The target was the pyruvate/ketoisovalerate oxidoreductase catalytic domain-containing protein from Desulfomonile tiedjei.

Target sequence: MTELILCGRGGQGIVFLTRQLGQILTDLGRDVISSETHGMAVRGGSINSHLRIGPFLSPLIPFGNADFLISLDQGETGNNIHFLKPNGVVVENSVMAGEPGFKRIDASGIARSLGSVRLENVVILGYSSTLPGFPLSPAEIRSHLEKEPRERIRVQNLAAFDAGVQASSESS

Starting minibinder: DEEARKKSLELLEKFKKGELSYDETIEKLKEILKEAREKKDPELQRYVSFVIYVVEQLAGGKRGEAVLTVQSKEGEVRYELRF

The two are predicted to dock like this:
Amino acid sequence: MTELILCGRGGQGIVFLTRQLGQILTDLGRDVISSETHGMAVRGGSINSHLRIGPFLSPLIPFGNADFLISLDQGETGNNIHFLKPNGVVVENSVMAGEPGFKRIDASGIARSLGSVRLENVVILGYSSTLPGFPLSPAEIRSHLEKEPRERIRVQNLAAFDAGVQASSESS
Amino acid sequence: DEEARKKSLELLEKFKKGELSYDETIEKLKEILKEAREKKDPELQRYVSFVIYVVEQLAGGKRGEAVLTVQSKEGEVRYELRF
């Protein structure tokens, strides 16, 4: 059983990320419950997603229970950190130095160099998939991304995912 | 149970309109949750827990949309609540 918080701002693709993870996990025969909340400011507003992998009876992760916090916006990390277990993993899209022990990647910068900052959610997914205890392997996620029938989107997603995976190798 | 889900949504709507207090709303929702546990109805338990969460967000002054998604190999069920 694994519990993830995904967070960011409107337009950063948190909902897409949550749905992709849910689809992959379900295809592999796992039960998934997720909930996401959008603030009134649709664009630029806070978004969080609770993703619980297993036969859970409550849609929300209790405070201090999440295994991973994946944040596309450094400001949203602080709004969600209370869900993370003491030994949980933080993955943060940022270039700035911050809390020791956070796994940081400039997902926005990488996505921009690939032609669109909107690919940042797929970049951080690639990075996250290399971390110990992440619920899906890079191969499992990549295999799912290869199924996208629209060639332009598939090529972009695969490039972004692979860039995220490569960034992890360069950091270790 | 569809009827229990409708009742839970009605309680949320009454709370939104100021027709029920926070305490009254939570108390009634917890009664429905208790019944769902006694019936061993996991889908209803998830839904009512989700409505309680939305009431808590609304009481804390937040407004927006919340979505619950339950997925298994048998399919996907999705619920949306505005608050």
């Amino acid at each position: 059983m694994t519990e993830l918080i995904l967070c960011g701002r409107g337009g950063q693709g948190i909902v897409f990320l949550t749905r992709q993870l849910g689809q992959i996990l379900t295809d592999l025969g796992r039960d998934v419950i997720s909930s996401e909340t959008h603030g009134m400011a649709v664009r630029g507003g806070s978004i969080n997603s609770h993703l619980r992998i297993g036969p859970f009876l409550s849609p929300l992760i209790p405070f201090g229970n999440a295994d991973f916090l994946i944040s596309l916006d450094q400001g949203e990390t602080g709004n969600n950190i209370h869900f993370l277990k003491p030994n949980g993993v933080v993955v943060e899209n940022s270039v700035m130095a911050g809390e020791p022990g956070f796994k940081r990647i400039d997902a926005s910068g990488i996505a921009r160099s690939l032609g669109s900052v909107r690919l940042e959610n797929v970049v951080i997914l690639g990075y996250s998939s290399t971390l110990p205890g992440f619920p899906l392997s890079p191969a499992e996620i990549r295999s799912h991304l290869e199924k996208e029938p629209r060639e332009r989107i598939r090529v972009q997603n695969l490039a972004a995912f692979d860039a995220g995976v490569q960034a992890s190798s360069e950091s270790s | 149970d569809e009827e229990a889900r409708k009742k839970s949504l009605e309680l949320l709507e009454k709370f939104k309109k100021g027709e029920l207090s926070y305490d009254e709303t939570i108390e009634k929702l917890k009664e429905i949750l208790k019944e769902a546990r006694e019936k061993k109805d996991p889908e209803l338990q998830r839904y009512v827990s989700f409505v309680i969460y939305v009431v808590e967000q609304l009481a804390g002054g937040k407004r927006g949309e919340a979505v619950l998604t339950v997925q298994s190999k048998e399919g996907e069920v999705r619920y949306e609540l505005r608050f």

All structures and binding changes described here were predicted by computation, not measured.

## Variant 1

Scoring E65->V, T69->Y and V70->D suggested much poorer binding than in the starting design, which remained the parent. All three sat on binder strand 1, where E65 and T69 had made backbone hydrogen bonds with target H38 and S34, and V70 had rested against target I33. The variant could not be placed reliably. A charge beside hydrophobic I33 may have been costly, but it was not tested alone.

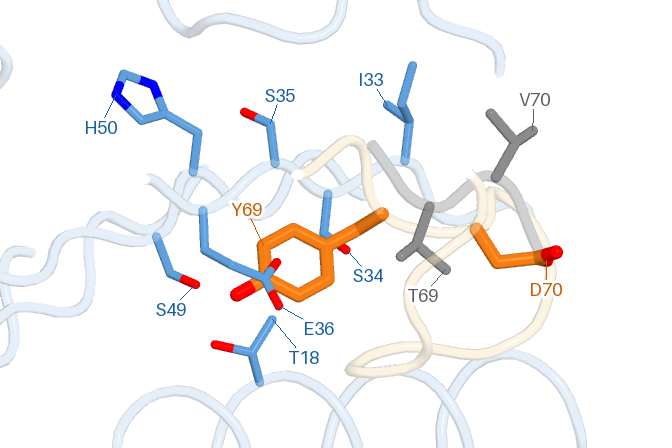
T69->Y and V70->D overlaid on the parent's pose near target I33, S34 and S35, with old side chains gray, new ones orange and target residues blue. Only one of the repeated predictions is pictured each time, with dashes for its possible hydrogen bonds; the description keeps to bonds found in a majority of the models.

## Variant 2

With E65->A, V67->M and S72->L, the predicted association deteriorated, and the parent stayed. The binder shifted, and positions 65 and 67 lost their backbone hydrogen bonds to target H38 and E36, while L72 only grazed target I33. Binder R46 also left target I33, F56 and L57. New contacts along target S58 to L60 apparently did not make up for the loosened strand pairing.

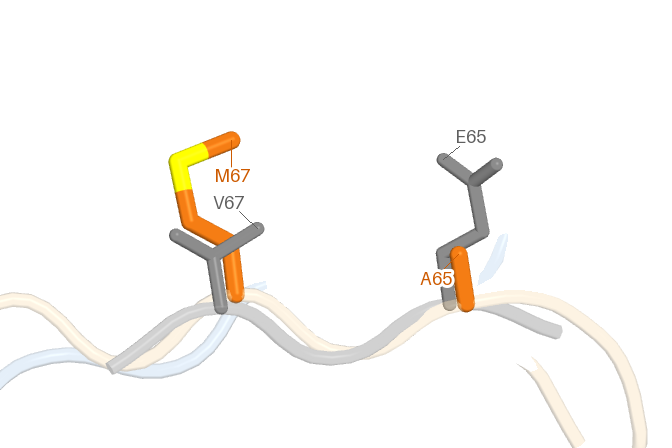
E65->A and V67->M, with the parent overlaid on the new pose and no target residue close enough to draw.

## Variant 3

F50->W, G64->A and F83->T together gave a large predicted loss in affinity and were dropped. F50, on binder helix 3, had lain against target S35 and P59, and F83, on strand 2, against target T37. G64 had only skirted target H38 to M40. No dependable pose emerged to show which substitution was responsible.

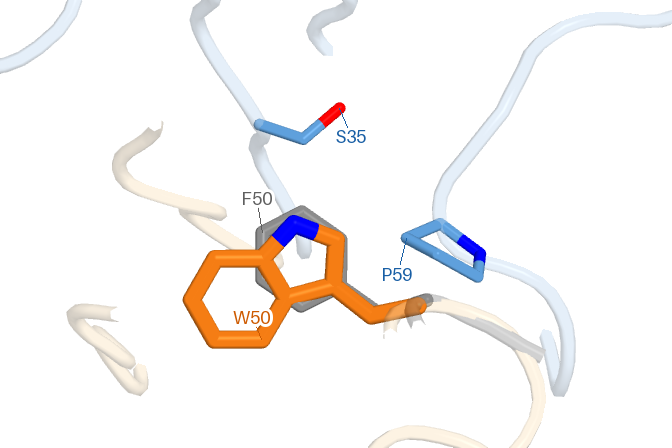
F50->W overlaid on the parent's pose beside target S35 and P59.

## Variant 4

F50->W alone was a predicted gain for binding and became the parent. Tryptophan kept the contact with target P59 and formed a hydrogen bond to target S35. Its broad ring suits a proline surface and carries an NH donor that phenylalanine lacks, which may explain the gain. The loss in variant 3 therefore probably involved G64->A, F83->T or both.

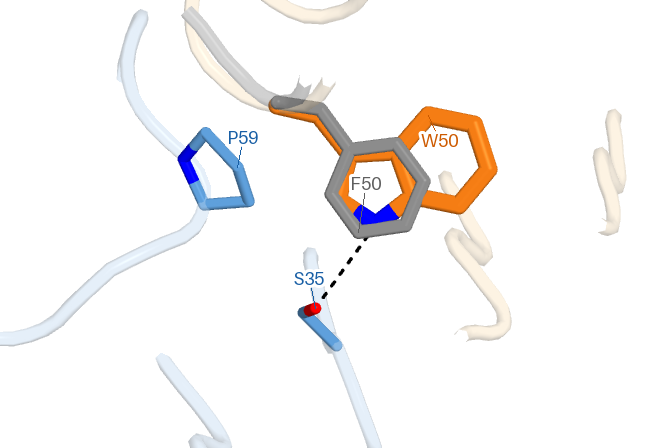
F50->W beside target S35 and P59.

## Variant 5

Scoring S49->G, E65->D and L68->M suggested far poorer binding, so the parent was kept. Binder S49 had touched target S58, E65 had paired with target H38 and touched M40, and L68 had lain against target I33 and P59. The new pose was too uncertain to interpret, although glycine tends to destabilize helices and aspartate is a poor strand former.

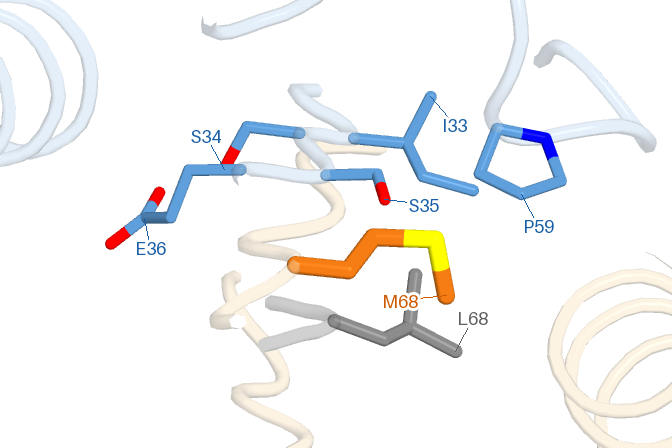
L68->M overlaid on the parent's pose near target I33, S35 and P59.

## Variant 6

With R46->I, Y53->D and Q71->G, the modelled association improved, and all three were carried forward. On helix 3, I46 kept arginine's contacts with target I33 and L57 but lost the hydrogen bond to the target F56 backbone. D53 still touched target L60. G71 gave up side-chain contact with target G22 and T26 while keeping its backbone pairing with V32.

Elsewhere, binder R78 settled against target R19, W50 lost its hydrogen bond, and L68 and V70 eased away from target I33. Isoleucine plausibly suited its hydrophobic neighbors better than arginine, but no single substitution could be credited.

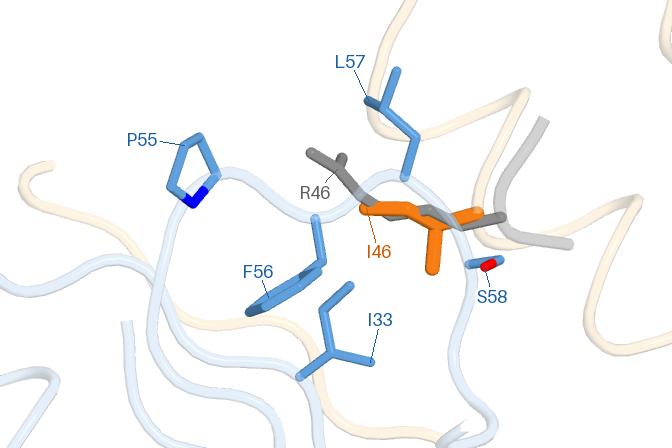
R46->I near target I33, F56 and L57.

## Variant 7

I46->W, S49->T and V67->W brought a large predicted loss in affinity and were not kept. W46 still met target I33 and L57, and position 49 moved from target S58 to P59. W67 kept its pairing with target E36, adding a backbone hydrogen bond to S35 and contact with H38. The contacts did not explain the loss, since the interface had gained some.

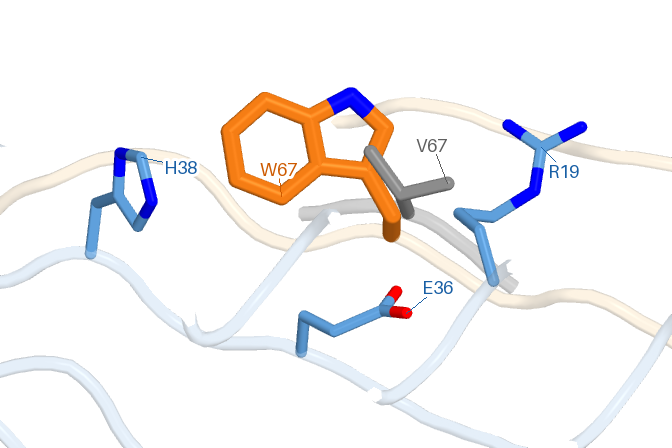
V67->W near target R19, E36 and H38.

## Variant 8

V77->R was predicted to be binding-neutral, and the parent stayed. Neither side chain at this strand 2 position made lasting contact with the target, which probably explains why the added charge mattered little.

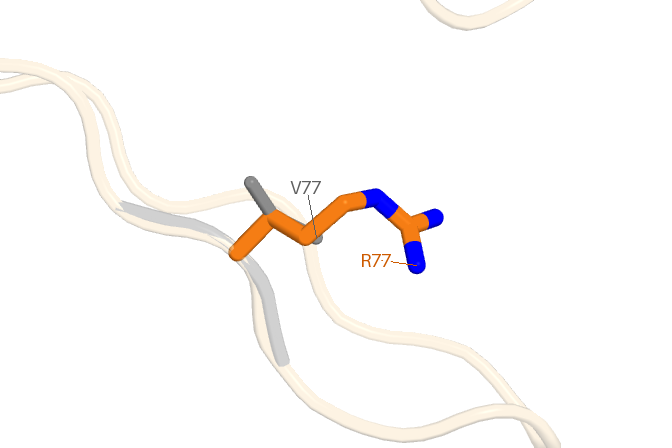
V77->R, with no target residue close enough to draw.

## Variant 9

Scoring S49->A, A66->G and S72->F suggested poorer binding, and they were dropped. A49 still touched target S58, and position 66 remained marginal. Unlike the serine, F72 reached well onto the target, meeting R19, G22, Q23, V32 and S34, and binder E76 gained a salt bridge to R19. However, binder V67 and F83 lost side-chain contact with target E36 and T37. Gains at one end of the strand may have come at the other end's expense.

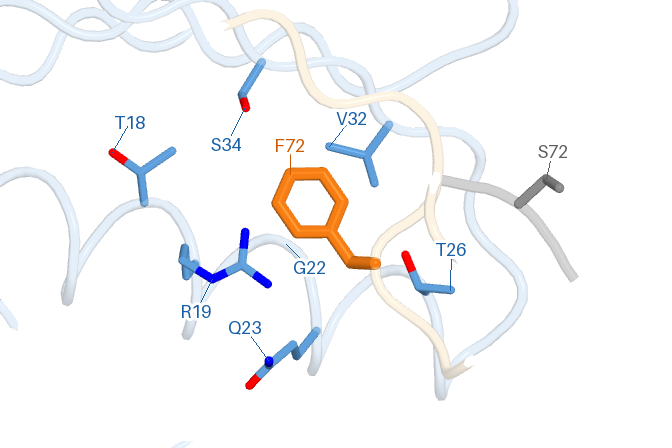
S72->F near target R19, G22, Q23, V32 and S34, with the parent overlaid on the new pose.

## Variant 10

With E27->S, the predicted association held, and the parent was unchanged. This position on binder helix 2 had no persistent target contact before or after, so removing its charge apparently had little effect.

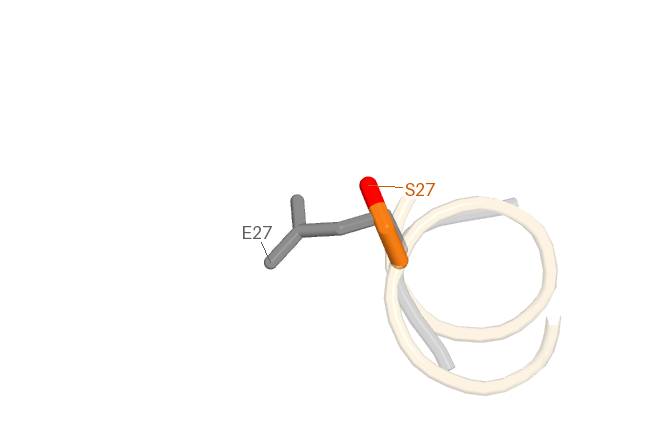
E27->S, with no target residue near enough to show.

## Variant 11

R63->K, E65->Q and L68->A gave a large computed loss in affinity and were discarded. Loop position 63 still skimmed target H38 to M40, and Q65 kept the backbone pairing with H38. L68 had lightly touched target I33, S34 and P59, whereas A68 brushed only S34 and S35. Binder R78 also lost its contact with target R19. These small changes hardly explained the result, though leucine may have supported the binder's own fold.

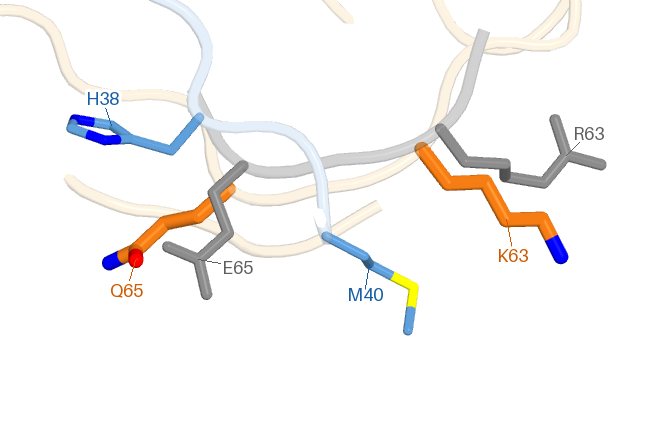
E65->Q and R63->K near target H38 and M40.

## Variant 12

P42->L, L68->K and K73->E were a large predicted loss for binding, so the parent stayed. The original residues had been in only light contact: P42 with target L57, L68 with target I33, S34 and P59, and K73 with target G29. No reliable pose was found. Losing L68 may again have mattered, but it had never been changed alone.

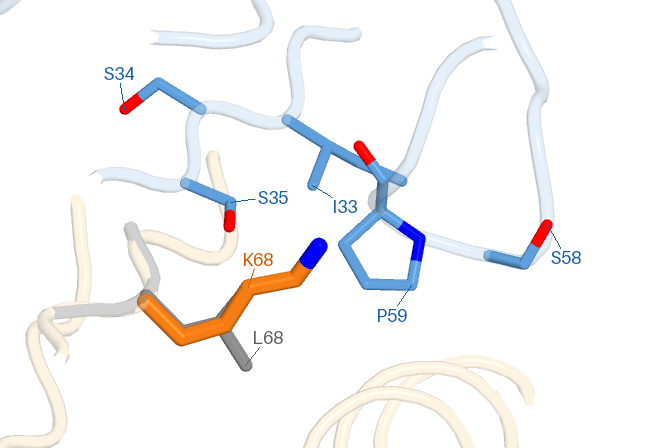
L68->K overlaid on the parent's pose near target I33, S34 and P59.

## Variant 13

Scoring Q45->L, S72->T and E76->T suggested poorer binding, and none was retained. L45, on helix 3, made fuller contact with target L57 than glutamine had, while T72 stayed peripheral. On strand 2, E76 had rested against the target helix at T26, which the shorter threonine scarcely reached. That retreat may have contributed.

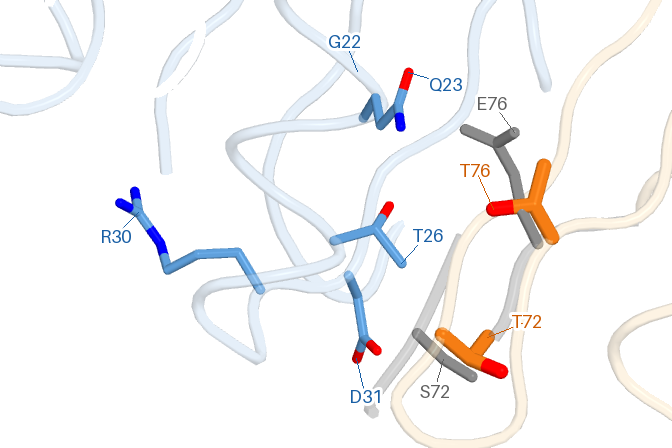
E76->T and S72->T near target Q23, T26 and D31.

## Variant 14

With I46->E, the predicted association deteriorated sharply, and isoleucine was kept. Glutamate still lay against target I33 and L57, and binder V67 and L68 even gained contacts. The likely cost was placing a carboxylate against two hydrophobic side chains that could not replace its hydrogen bonds to water.

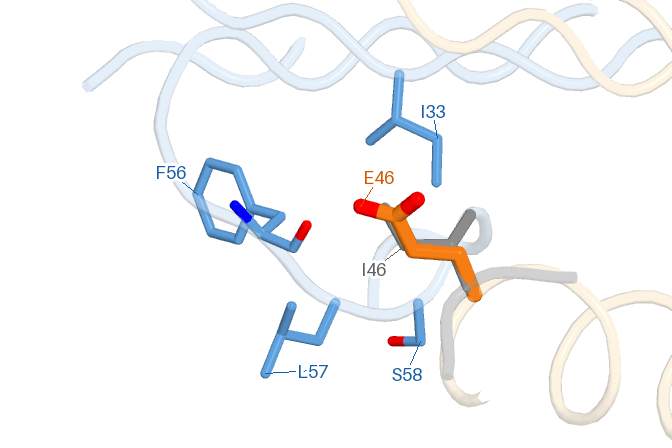
I46->E near target I33 and L57.

## Variant 15

E76->I gave essentially no change in predicted affinity and was not adopted. Isoleucine kept the contact with target T26 and added Q23. This polar stretch of the target helix seemed to accept a hydrophobic partner without rewarding it.

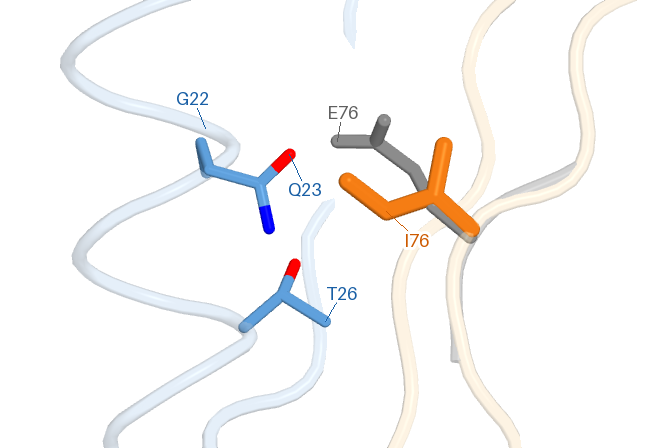
E76->I near target G22, Q23 and T26.

## Variant 16

E56->N, E65->I and S72->N were a predicted gain for binding and formed the new parent. Binder position 56, on helix 3, had no lasting target contact either way. I65 kept the backbone pairing with target H38, and N72, like serine, only brushed target T26, R30 and D31. The contacts thus left the gain unexplained. Removing two negative charges or adding a strand-favoring isoleucine may have helped, although other replacements of E65, including valine, had appeared in poorer variants.

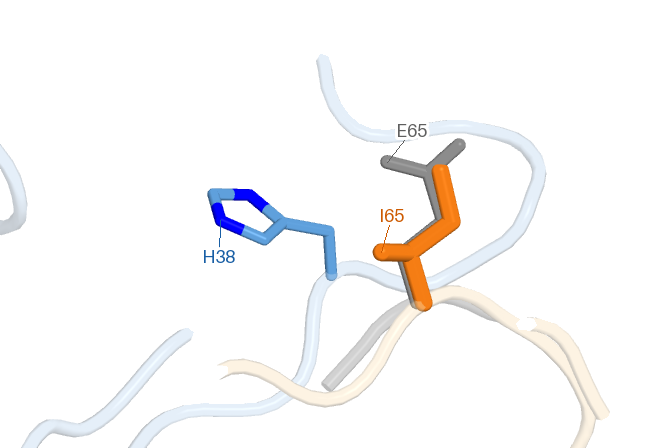
E65->I beside target H38.

## Variant 17

Scoring Q45->W, L68->Q and G71->M suggested much poorer binding, and the parent stayed. Binder Q45 had grazed target L57, L68 had lightly met target I33 and P59, and G71 had paired with the target V32 backbone. The variant had no trustworthy pose. Added bulk or the loss of L68 could have been responsible, but the effects were not separable.

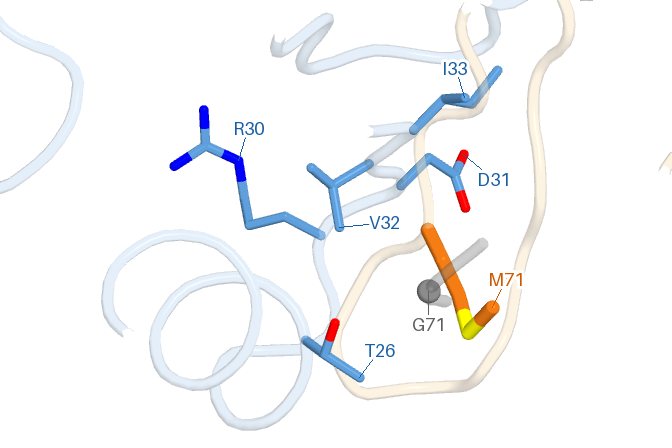
G71->M overlaid on the parent's pose near target T26, V32 and I33.

## Variant 18

With E35->K, V67->T and E76->I, the modelled association held, and the parent was retained. Binder position 35, on helix 2, stayed clear of the interface, and I76 again met target Q23 and T26. T67 kept the backbone pairing with target E36 and exchanged valine's packing for another hydrogen bond to it. Threonine shares valine's branched shape, which may have made this an even trade.

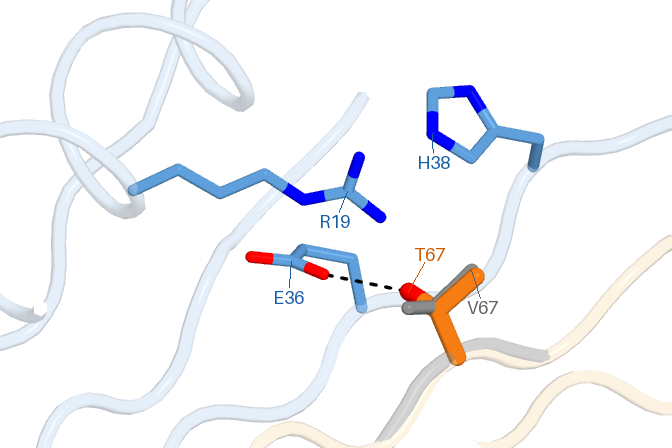
V67->T near target R19, E36 and H38.

## The final design and what the target wants

The best design was variant 16, which carried R46->I, F50->W, Y53->D, E56->N, E65->I, Q71->G and S72->N. It had a confidently modelled interface and was predicted to bind far better than the starting design.

Final sequence: DEEARKKSLELLEKFKKGELSYDETIEKLKEILKEAREKKDPELQIYVSWVIDVVNQLAGGKRGIAVLTVGNKEGEVRYELRF

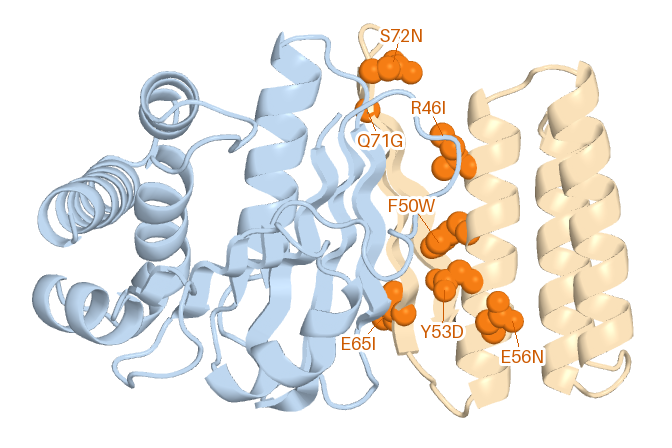
The final complex, with the target pale blue, the binder pale orange and side chains that differ from the start as orange spheres.

The predictions favored a binder strand paired along the target's strand, with I65, V67, T69 and G71 hydrogen-bonded through the backbone to target H38, E36, S34 and V32. Branched side chains suited most of this run, and threonine appeared tolerable at 67. Glycine sufficed at 71.

On helix 3, the predictions favored a hydrophobic isoleucine at 46 against target I33 and L57, and tryptophan at 50 against target P59, the only gain traced to a single substitution. Binder S49 and D53 met target S58 and L60. Binder Q57, K62 and F83 surrounded target T37, with Q57 hydrogen-bonded to it, while binder R63 touched target M40 and R78 touched target R19 despite their like charges.

The clearest thing to avoid was a negative charge at 46. Every variant that replaced L68 or S49 was also predicted to bind less well, as were those with large side chains at 67 or 72, though all carried other substitutions. Positions 27, 76 and 77 tolerated the single changes tried. Overall, the predictions favored intact strand pairing and well-matched side chains over simply adding contacts.